Nanobody variants against a Streptomycetaceae regulatory protein

The target is a regulatory protein from Streptomycetaceae: MKTMPIDQSQAMLILASESRPHFKDRDGQQPAIDRATGAHLHLVDVMFAFNGRAEVITVKVPEPGLGKGLKVGLPVVFTGLVASAWENEINGKDRHGISLRADAVTAKAGA

The starting binder is a nanobody, numbered sequentially along its chain: QWQLVESGGGLVQAGGSLRLSCTASGFTYRILFMAWYRQTAGNEREWVAFIFSNGRTAYAKSVKGRFTISRDNAKNTVYLQMNSLKPEDTAVYYCATAESDDGRPYVRHWGQGTPVTVSS

Predicted starting complex, target first:
Amino acid sequence: MKTMPIDQSQAMLILASESRPHFKDRDGQQPAIDRATGAHLHLVDVMFAFNGRAEVITVKVPEPGLGKGLKVGLPVVFTGLVASAWENEINGKDRHGISLRADAVTAKAGA
Amino acid sequence: QWQLVESGGGLVQAGGSLRLSCTASGFTYRILFMAWYRQTAGNEREWVAFIFSNGRTAYAKSVKGRFTISRDNAKNTVYLQMNSLKPEDTAVYYCATAESDDGRPYVRHWGQGTPVTVSS
């Protein structure tokens, strides 16, 4: 798995939903645990606007990294935002994607 | 099952106004926001305005102060009021929405587009 830092300095990131706990299974019985902190990972949806384009991205953040005062529609900034490429084989078929993780998310001051 | 239907495009003189409408139906997932994008030939779609589930709005710098996005929740309809139109606003305007199902990736949906031409 390859991991690369994301430069957010030229993008607008706007909170798109309330954060929610992340689970490894679809039935919600196995919490996704952040390896670095041992904390329950949460999912944070943001609108990522860059170069005239805007898309929703979902970033994994351990629970202690969830800042206070976050509201949908307000700008945010991540600490330690990274993208990781993943690949696996399921039933003899290759699958791949990008996952996003940050140490923290906070309201952007002085907008 | 889902639909996004835009209307209200047309030809207008510079300095004029248009109001675009987009009605959403058939979605089974949580909608994160509804939005307007626009596209000129040979270019990627660019964002124009968003309205989030709590009513907060965001605008691209090029339209802020001239365009207003609003929503009628009873009709599942979002509007784009475009004032002080410029020839640079000429584009096909698309309604869009982002959905999320808890624990699943979000899905973005697009309408078919409504053309707007602003003559000088």
């Amino acid at each position: 798995m390859k991991t690369m830092p994301i430069d957010q300095s030229q993008a607008m990131l706007i909170l798109a939903s309330e954060s929610r706990p992340h689970f490894k299974d679809r039935d919600g019985q196995q919490p996704a645990i952040d390896r670095a902190t041992g904390a329950h990972l949460h999912l944070v949806d943001v609108m990522f606007a860059f170069n005239g384009r805007a898309e929703v991205i979902t970033v994994k953040v351990p629970e202690p990294g969830l800042g206070k005062g976050l509201k949908v529609g307000l700008p945010v900034v991540f600490t330690g935002l990274v993208a990781s490429a993943w690949e696996n084989e399921i039933n003899g078929k290759d699958r791949h994607g990008i996952s996003l993780r940050a140490d923290a998310v906070t309201a952007k001051a002085g907008a | 099952q889902w639909q996004l239907v835009e209307s209200g495009g047309g030809l207008v003189q510079a300095g004029g106004s248009l109001r675009l409408s987009c009605t959403a139906s058939g979605f089974t997932y949580r909608i994160l926001f509804m939005a307007w994008y626009r596209q000129t030939a040979g270019n990627e779609r660019e964002w124009v305005a968003f309205i989030f589930s709590n009513g907060r709005t965001a605008y691209a710098k090029s339209v802020k102060g001239r365009f207003t996005i609003s929503r009628d929740n009873a009709k599942n309809t979002v509007y784009l009021q475009m004032n002080s139109l410029k020839p640079e606003d000429t584009a096909v305007y698309y309604c869009a929405t982002a959905e999320s199902d808890d624990g699943r990736p979000y899905v973005r949906h697009w309408g078919q587009g409504t053309p707007v031409t602003v003559s000088s």

All structures and outcomes below are computed from a structural model, so they are plausible but have not been verified by experiment.

The first mutant combines D102G and G103Y in CDR3, where Asp102 has no stable partner and Gly103 only grazes the target's Arg20. It scores above the starting design and becomes the baseline. The Gly102 backbone hydrogen-bonds to Arg20, while Tyr103 lies against target Phe23, Asp25 and Arg26 and bonds to the backbone of the last two. The wider footprint probably helps, although neither replacement can be credited alone.

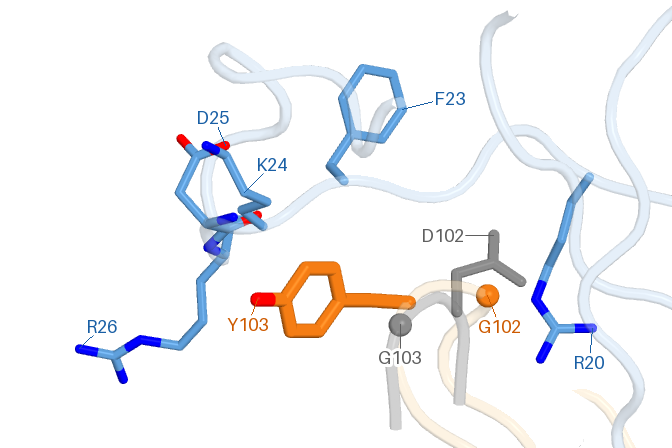
D102G and G103Y beside target Arg20, Phe23, Asp25 and Arg26, with old side chains gray, new ones orange and target residues blue. Here and below, any dashes link polar atoms that lie close in one sampled model; the description keeps to bonds found in a majority of the models.

R56L and R108G replace two arginines: Arg56 in CDR2 rests on target Gly73 and Leu74, and Arg108 in CDR3 skims the target strand from Ala54 to Val56. The pair scores far below the baseline. The model cannot place this mutant reliably, so contacts cannot show which replacement is responsible.

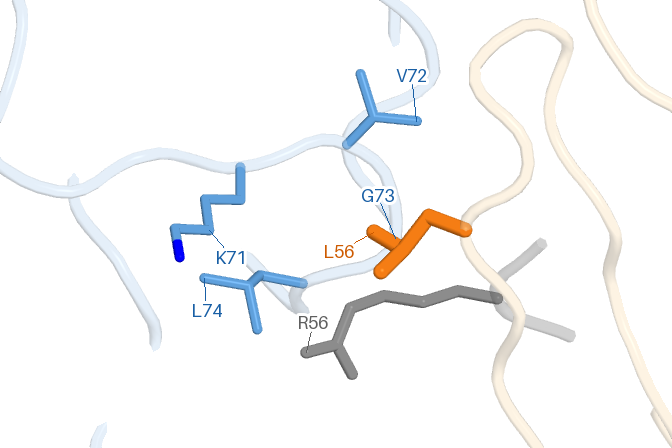
R56L beside the target loop from Lys71 to Leu74.

The next mutant carries Y103L and P105W in CDR3. Tyr103 engages target Phe23, Asp25 and Arg26, whereas Pro105 lightly touches target Arg20 and Thr58. Predicted binding is weaker, and no dependable bound arrangement emerges. Leucine lacks tyrosine's ring and hydroxyl, and tryptophan adds bulk while removing proline's restraint on the loop; either could contribute.

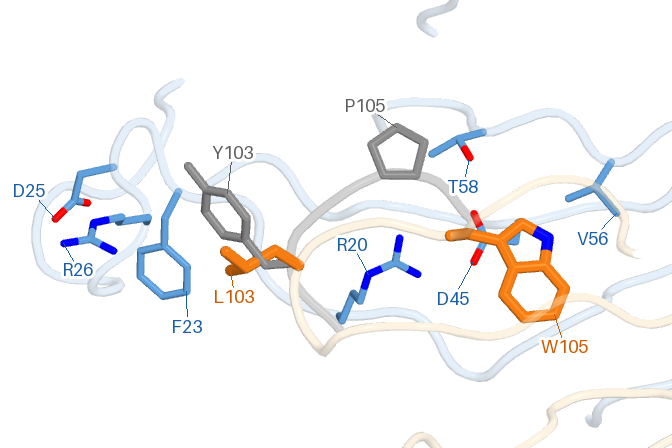
Y103L and P105W with target Arg20, Phe23, Asp25, Arg26 and Thr58.

A58V enlarges a CDR2 alanine that scarcely reaches target Ile14 and Met47. This mutant is predicted to bind more tightly and is carried forward. Val58 packs against Met47, and the binder's Arg108 gains a hydrogen bond to the backbone of target Ala54. The two added methyl groups likely fill spare room over a hydrophobic surface.

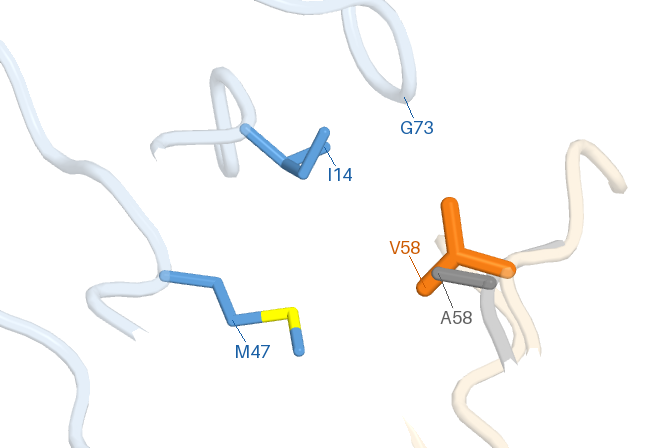
A58V near target Ile14, Met47 and Gly73.

In CDR2, N54D alters an asparagine that touches target Val72 and hydrogen-bonds to its backbone. The result falls far below the baseline, with no reliable placement on the target. Aspartate is similar in size but cannot donate a side-chain hydrogen bond, and its charge would probably sit poorly beside a backbone carbonyl.

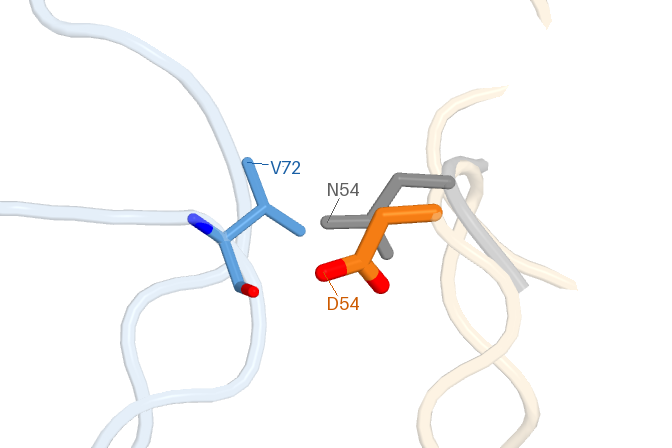
N54D next to target Val72.

F33Y and F52I change two phenylalanines together. Phe33 in CDR1 contacts target Val56, and Phe52 in CDR2 covers target Ile14, Ala16, Val72 and Gly73. The mutant is predicted to bind much more weakly. Its position is uncertain, but losing a broad ring or bringing a hydroxyl to a nonpolar surface could each be costly.

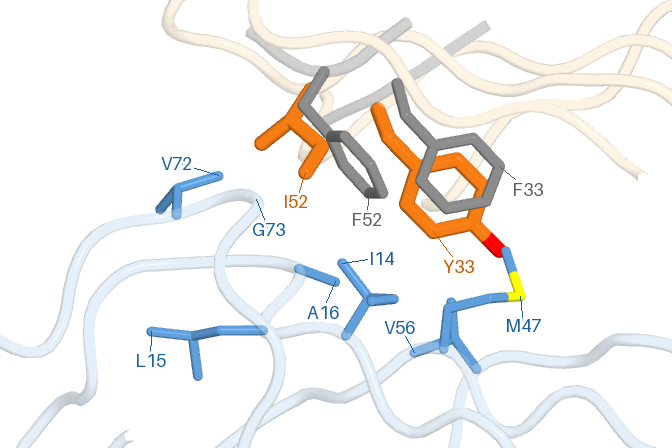
F33Y and F52I among target Ile14, Ala16, Val56, Val72 and Gly73.

R56M replaces an arginine that lies along target Lys71, Gly73 and Leu74, close to the lysine's positive charge, and bonds to the backbone of target Val72. It scores about level with the baseline and is not retained. Met56 keeps the packing on Gly73 and Leu74 without the hydrogen bond. Relief from charge repulsion may offset that loss, or the packing may simply matter more.

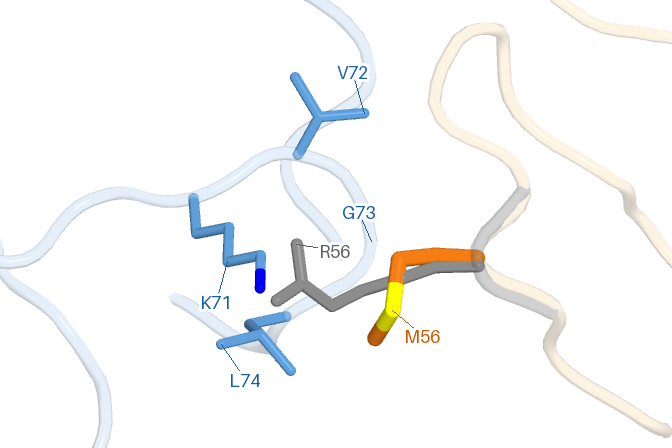
R56M against target Lys71, Val72, Gly73 and Leu74.

Y106D changes a CDR3 tyrosine that hydrogen-bonds to target Ser17 and Asp45 and leans on Asp45 and Val56. Predicted binding is essentially unchanged, and the baseline stands. Asp106 keeps only the Val56 contact, which suggests that the tyrosine's hydrogen bonds bring little net benefit.

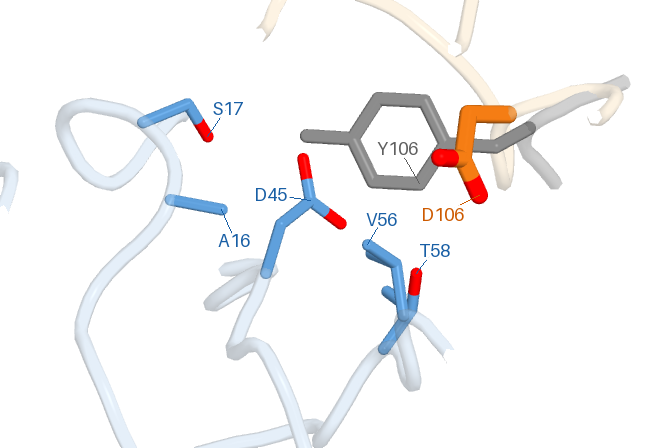
Y106D with target Ser17, Asp45 and Val56.

Another mutant pairs Y106A, at that same tyrosine, with V107I, at a neighbor lacking any consistent target contact. It scores above the baseline, and both replacements are kept. Ala106 touches target Val56, while Ile107 still has no steady partner. Elsewhere, binder Leu32 meets target Asp45 and binder Val58 leaves target Met47. A smaller residue at 106 may let the loops settle differently, but the two effects cannot be separated.

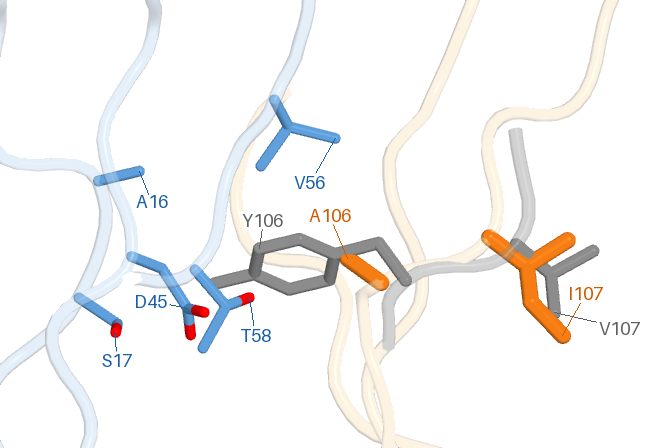
Y106A and V107I near target Ser17, Asp45, Val56 and Thr58.

T28K and R108Q come next. Thr28 in CDR1 makes no lasting contact, whereas Arg108 bonds to the backbone of target Ala54 and forms a salt bridge with target Glu55. The mutant roughly matches the baseline and is set aside. Gln108 bonds to the backbone of target Val56 instead, and small additional contacts, such as binder Ala98 on Val56, may help compensate for the salt bridge.

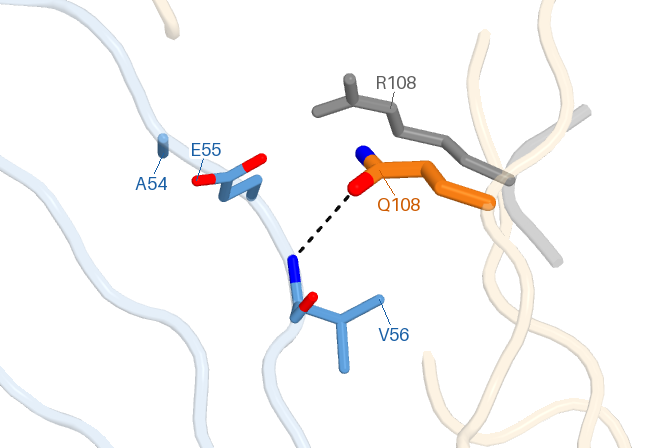
R108Q, from the double mutant, beside target Ala54, Glu55 and Val56.

R108Q alone removes the same arginine from target Ala54 and Glu55. Again predicted binding hardly moves, and Arg108 stays. The glutamine once more bonds to the target's Val56 backbone. The salt bridge therefore appears dispensable when another link to this strand is available, and T28K seems to have little effect.

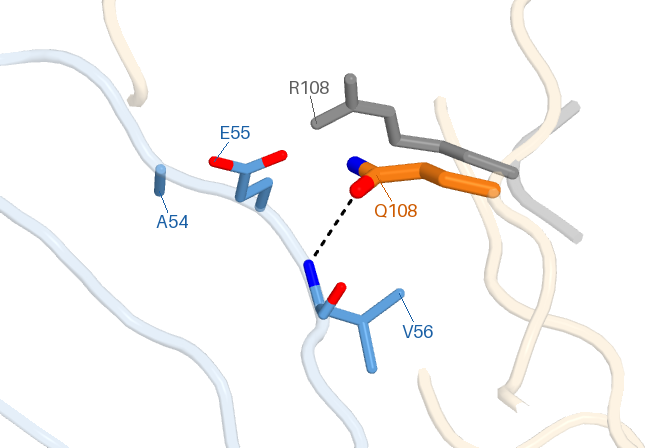
R108Q alone along the target strand from Ala54 to Val56.

F52Y adds a hydroxyl to the CDR2 ring that covers target Ile14, Ala16, Val72 and Gly73. This mutant scores far below the baseline. Tyr52 touches the same four residues, and although binder Trp47 loses target Met47, the contacts do little to explain so large a drop. One possibility is the cost of burying a polar group without a partner.

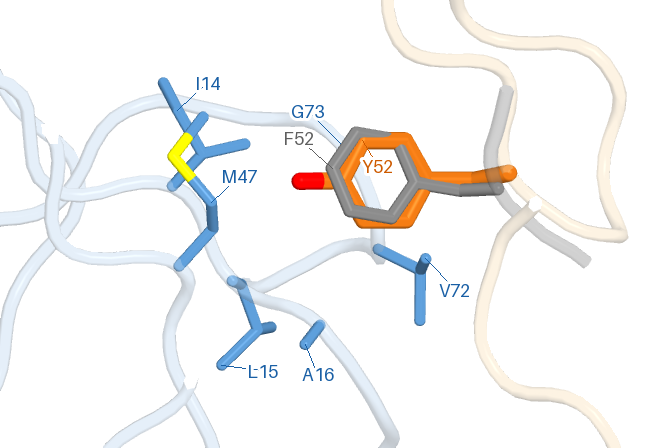
F52Y over target Ile14, Ala16, Val72 and Gly73.

F33L shrinks the CDR1 side chain that rests on target Val56. Tighter binding is predicted, making this the new baseline. Leu33 only brushes target Ala16 and Val56, but binder Leu32 shifts from target Asp45 to Ala16 and Ser17, and binder Phe52 reaches target Met47. The gain may come from a better fit of these neighbors, despite losses that include the bond from Gly102 to target Arg20.

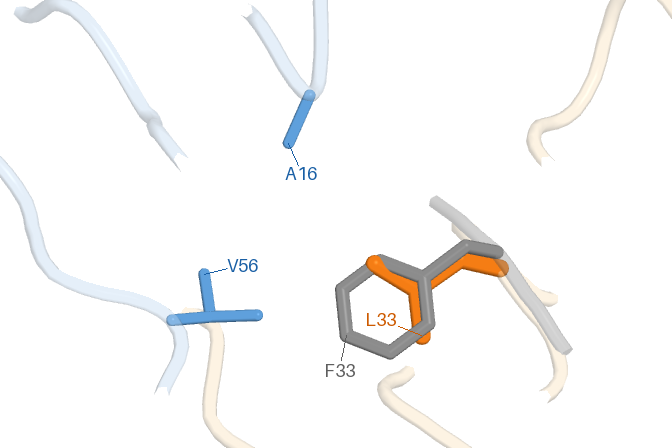
F33L with target Ala16 and Val56.

N54W puts a large aromatic group in place of the asparagine bonded to the target's Val72 backbone. Binding is predicted to be far weaker, and the model finds no convincing complex. Together with N54D, this suggests that the site needs a compact, neutral hydrogen-bond donor.

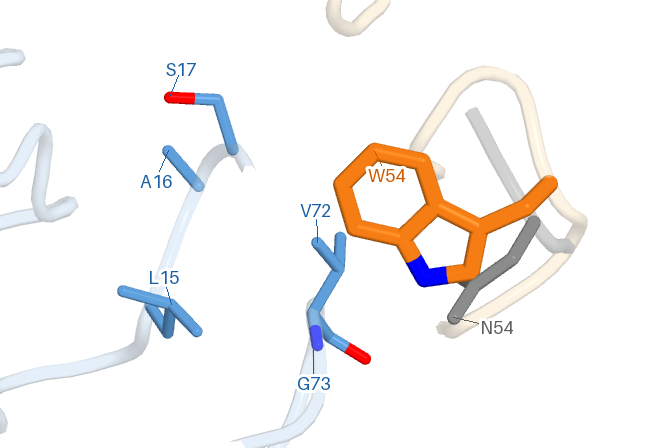
N54W laid onto the earlier design's pose, near target Leu15, Ala16, Ser17, Val72 and Gly73.

L33R is combined with F50W. Leu33 lies at the edge of target Ala16 and Val56, and Phe50 in CDR2 sits on target Met47 and Ala54. The combination scores far below the baseline. Yet Arg33 bonds to the Ala16 backbone and forms a salt bridge with target Asp45, while Trp50 extends to target Glu55 and Val56. Binder Leu32 loses its hold on target Ala16 and Ser17, so crowding or the burial of a charge may outweigh the added contacts.

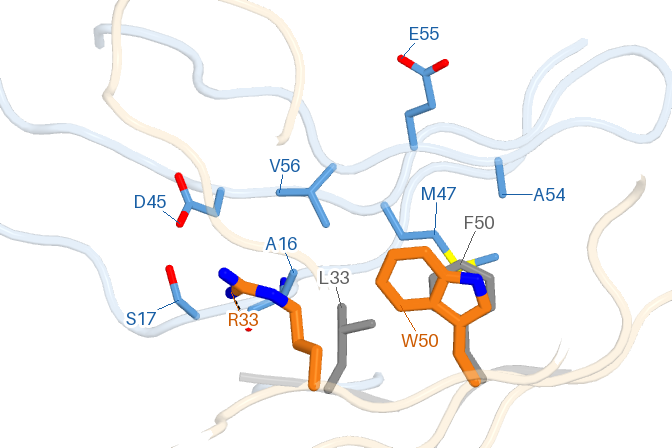
L33R and F50W among target Ala16, Asp45, Met47, Ala54, Glu55 and Val56.

I107G removes a CDR3 side chain that, in the current baseline, packs against target Val56. The mutant is predicted to bind more weakly. Gly107 has no stable contact, and binder Leu32 parts from target Ala16 and Ser17. Lost hydrophobic packing and a more flexible loop are both plausible causes.

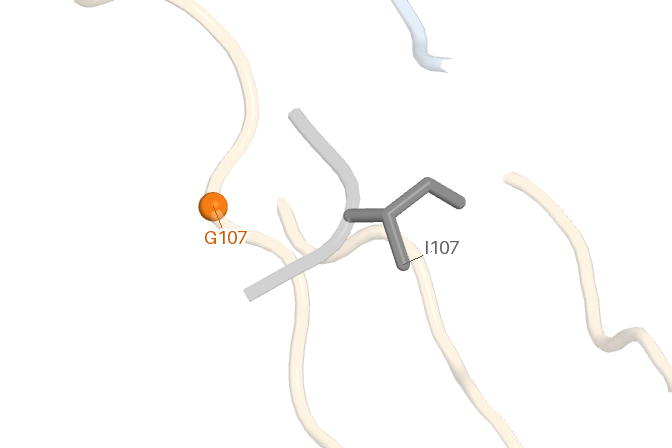
I107G with the old binder laid onto the new pose and no target residue close enough to draw.

F52I is now made alone, at the ring spanning target Ile14, Ala16, Met47, Val72 and Gly73. Predicted binding weakens sharply. Ile52 reaches only Ile14, and binder Trp47 loses target Met12 and Met47. A shorter, branched side chain apparently cannot bridge the patch, which could also account for the earlier result with F33Y and F52I.

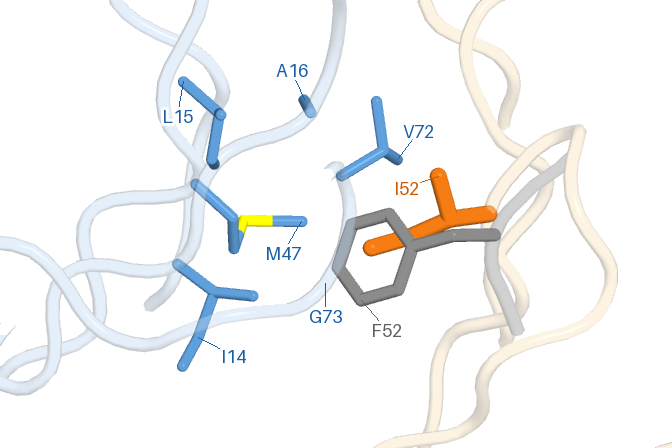
F52I over target Ile14, Ala16, Met47, Val72 and Gly73.

L33M and F50S change the leucine near target Ala16 and Val56 and the ring on target Met47 and Ala54. The mutant scores about the same as the baseline and is not adopted. Ser50 barely reaches Met47, but Met33 packs against both Met47 and Val56. The flexible methionine may make up for some of the missing ring.

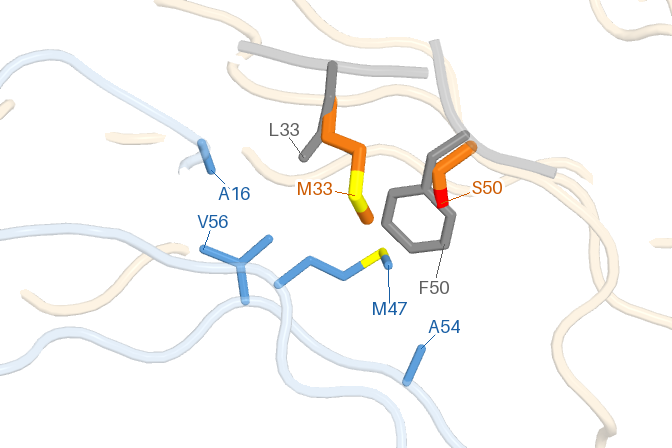
L33M and F50S with target Ala16, Met47, Ala54 and Val56.

L32F enlarges the CDR1 leucine lying on target Ala16 and Ser17. It scores below the baseline. Phe32 keeps Ala16 but exchanges Ser17 for target Val56, which binder Pro105 no longer touches. The ring may be competing with CDR3 for that surface.

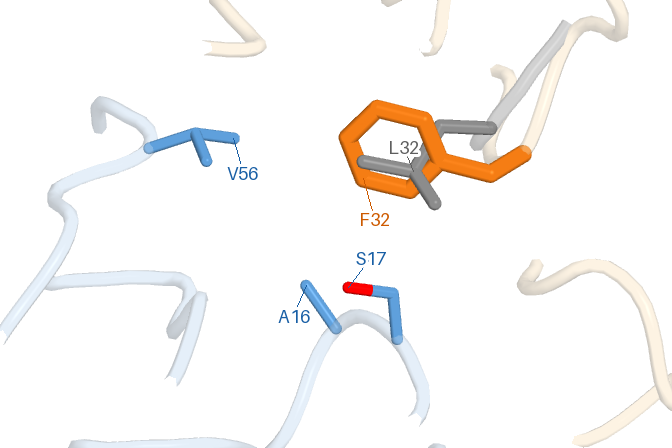
L32F beside target Ala16, Ser17 and Val56.

The best design overall is the baseline reached with F33L, which also carries A58V, D102G, G103Y, Y106A and V107I. It scores far above the starting design, and its interface is modelled with confidence. Its sequence is: QWQLVESGGGLVQAGGSLRLSCTASGFTYRILLMAWYRQTAGNEREWVAFIFSNGRTVYAKSVKGRFTISRDNAKNTVYLQMNSLKPEDTAVYYCATAESDGYRPAIRHWGQGTPVTVSS

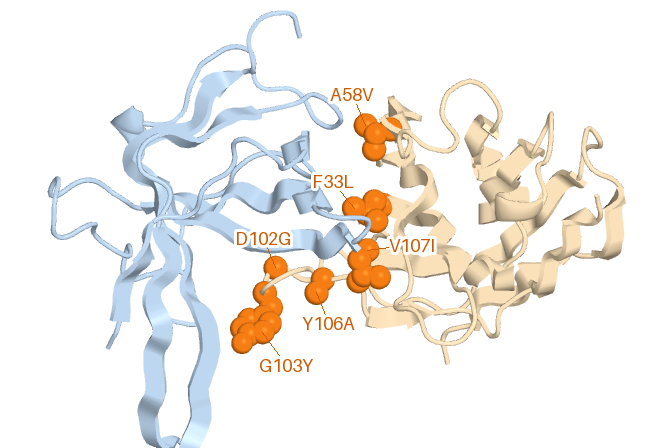
The whole final complex, with the target pale blue, the binder pale orange and side chains that differ from the start as orange spheres.

The predictions favor a binder that covers the target's hydrophobic strand surface and hydrogen-bonds to the exposed backbone around it. CDR2 is the most sensitive region tested. Position 52 needs a flat, nonpolar ring across target Ile14, Ala16, Met47, Val72 and Gly73, and position 54 favors asparagine for the Val72 backbone. Valine suits position 58, and either arginine or methionine at 56 can lie along target Gly73 and Leu74. In the framework, Trp47 spreads over the target strands, Tyr37 bonds to the target's Ala54 backbone and Glu44 pairs with target Arg53, although no mutant tests these residues.

Around this core, the predictions favor moderately sized aliphatic side chains: leucine at binder positions 32 and 33, and isoleucine at 107 alongside alanine at 106. Gly102 and Tyr103 are favored as a pair, though only a bond from the Tyr103 backbone to target Arg20 appears for them in the final complex. Position 108 accepts arginine or glutamine. The choices to avoid are tyrosine or isoleucine at 52, aspartate or tryptophan at 54, phenylalanine at 32 and glycine at 107, along with the pairings of L33R with F50W, R56L with R108G, and Y103L with P105W. On this target, predicted binding appears to depend more on how well side chains fit together than on how many contacts they add.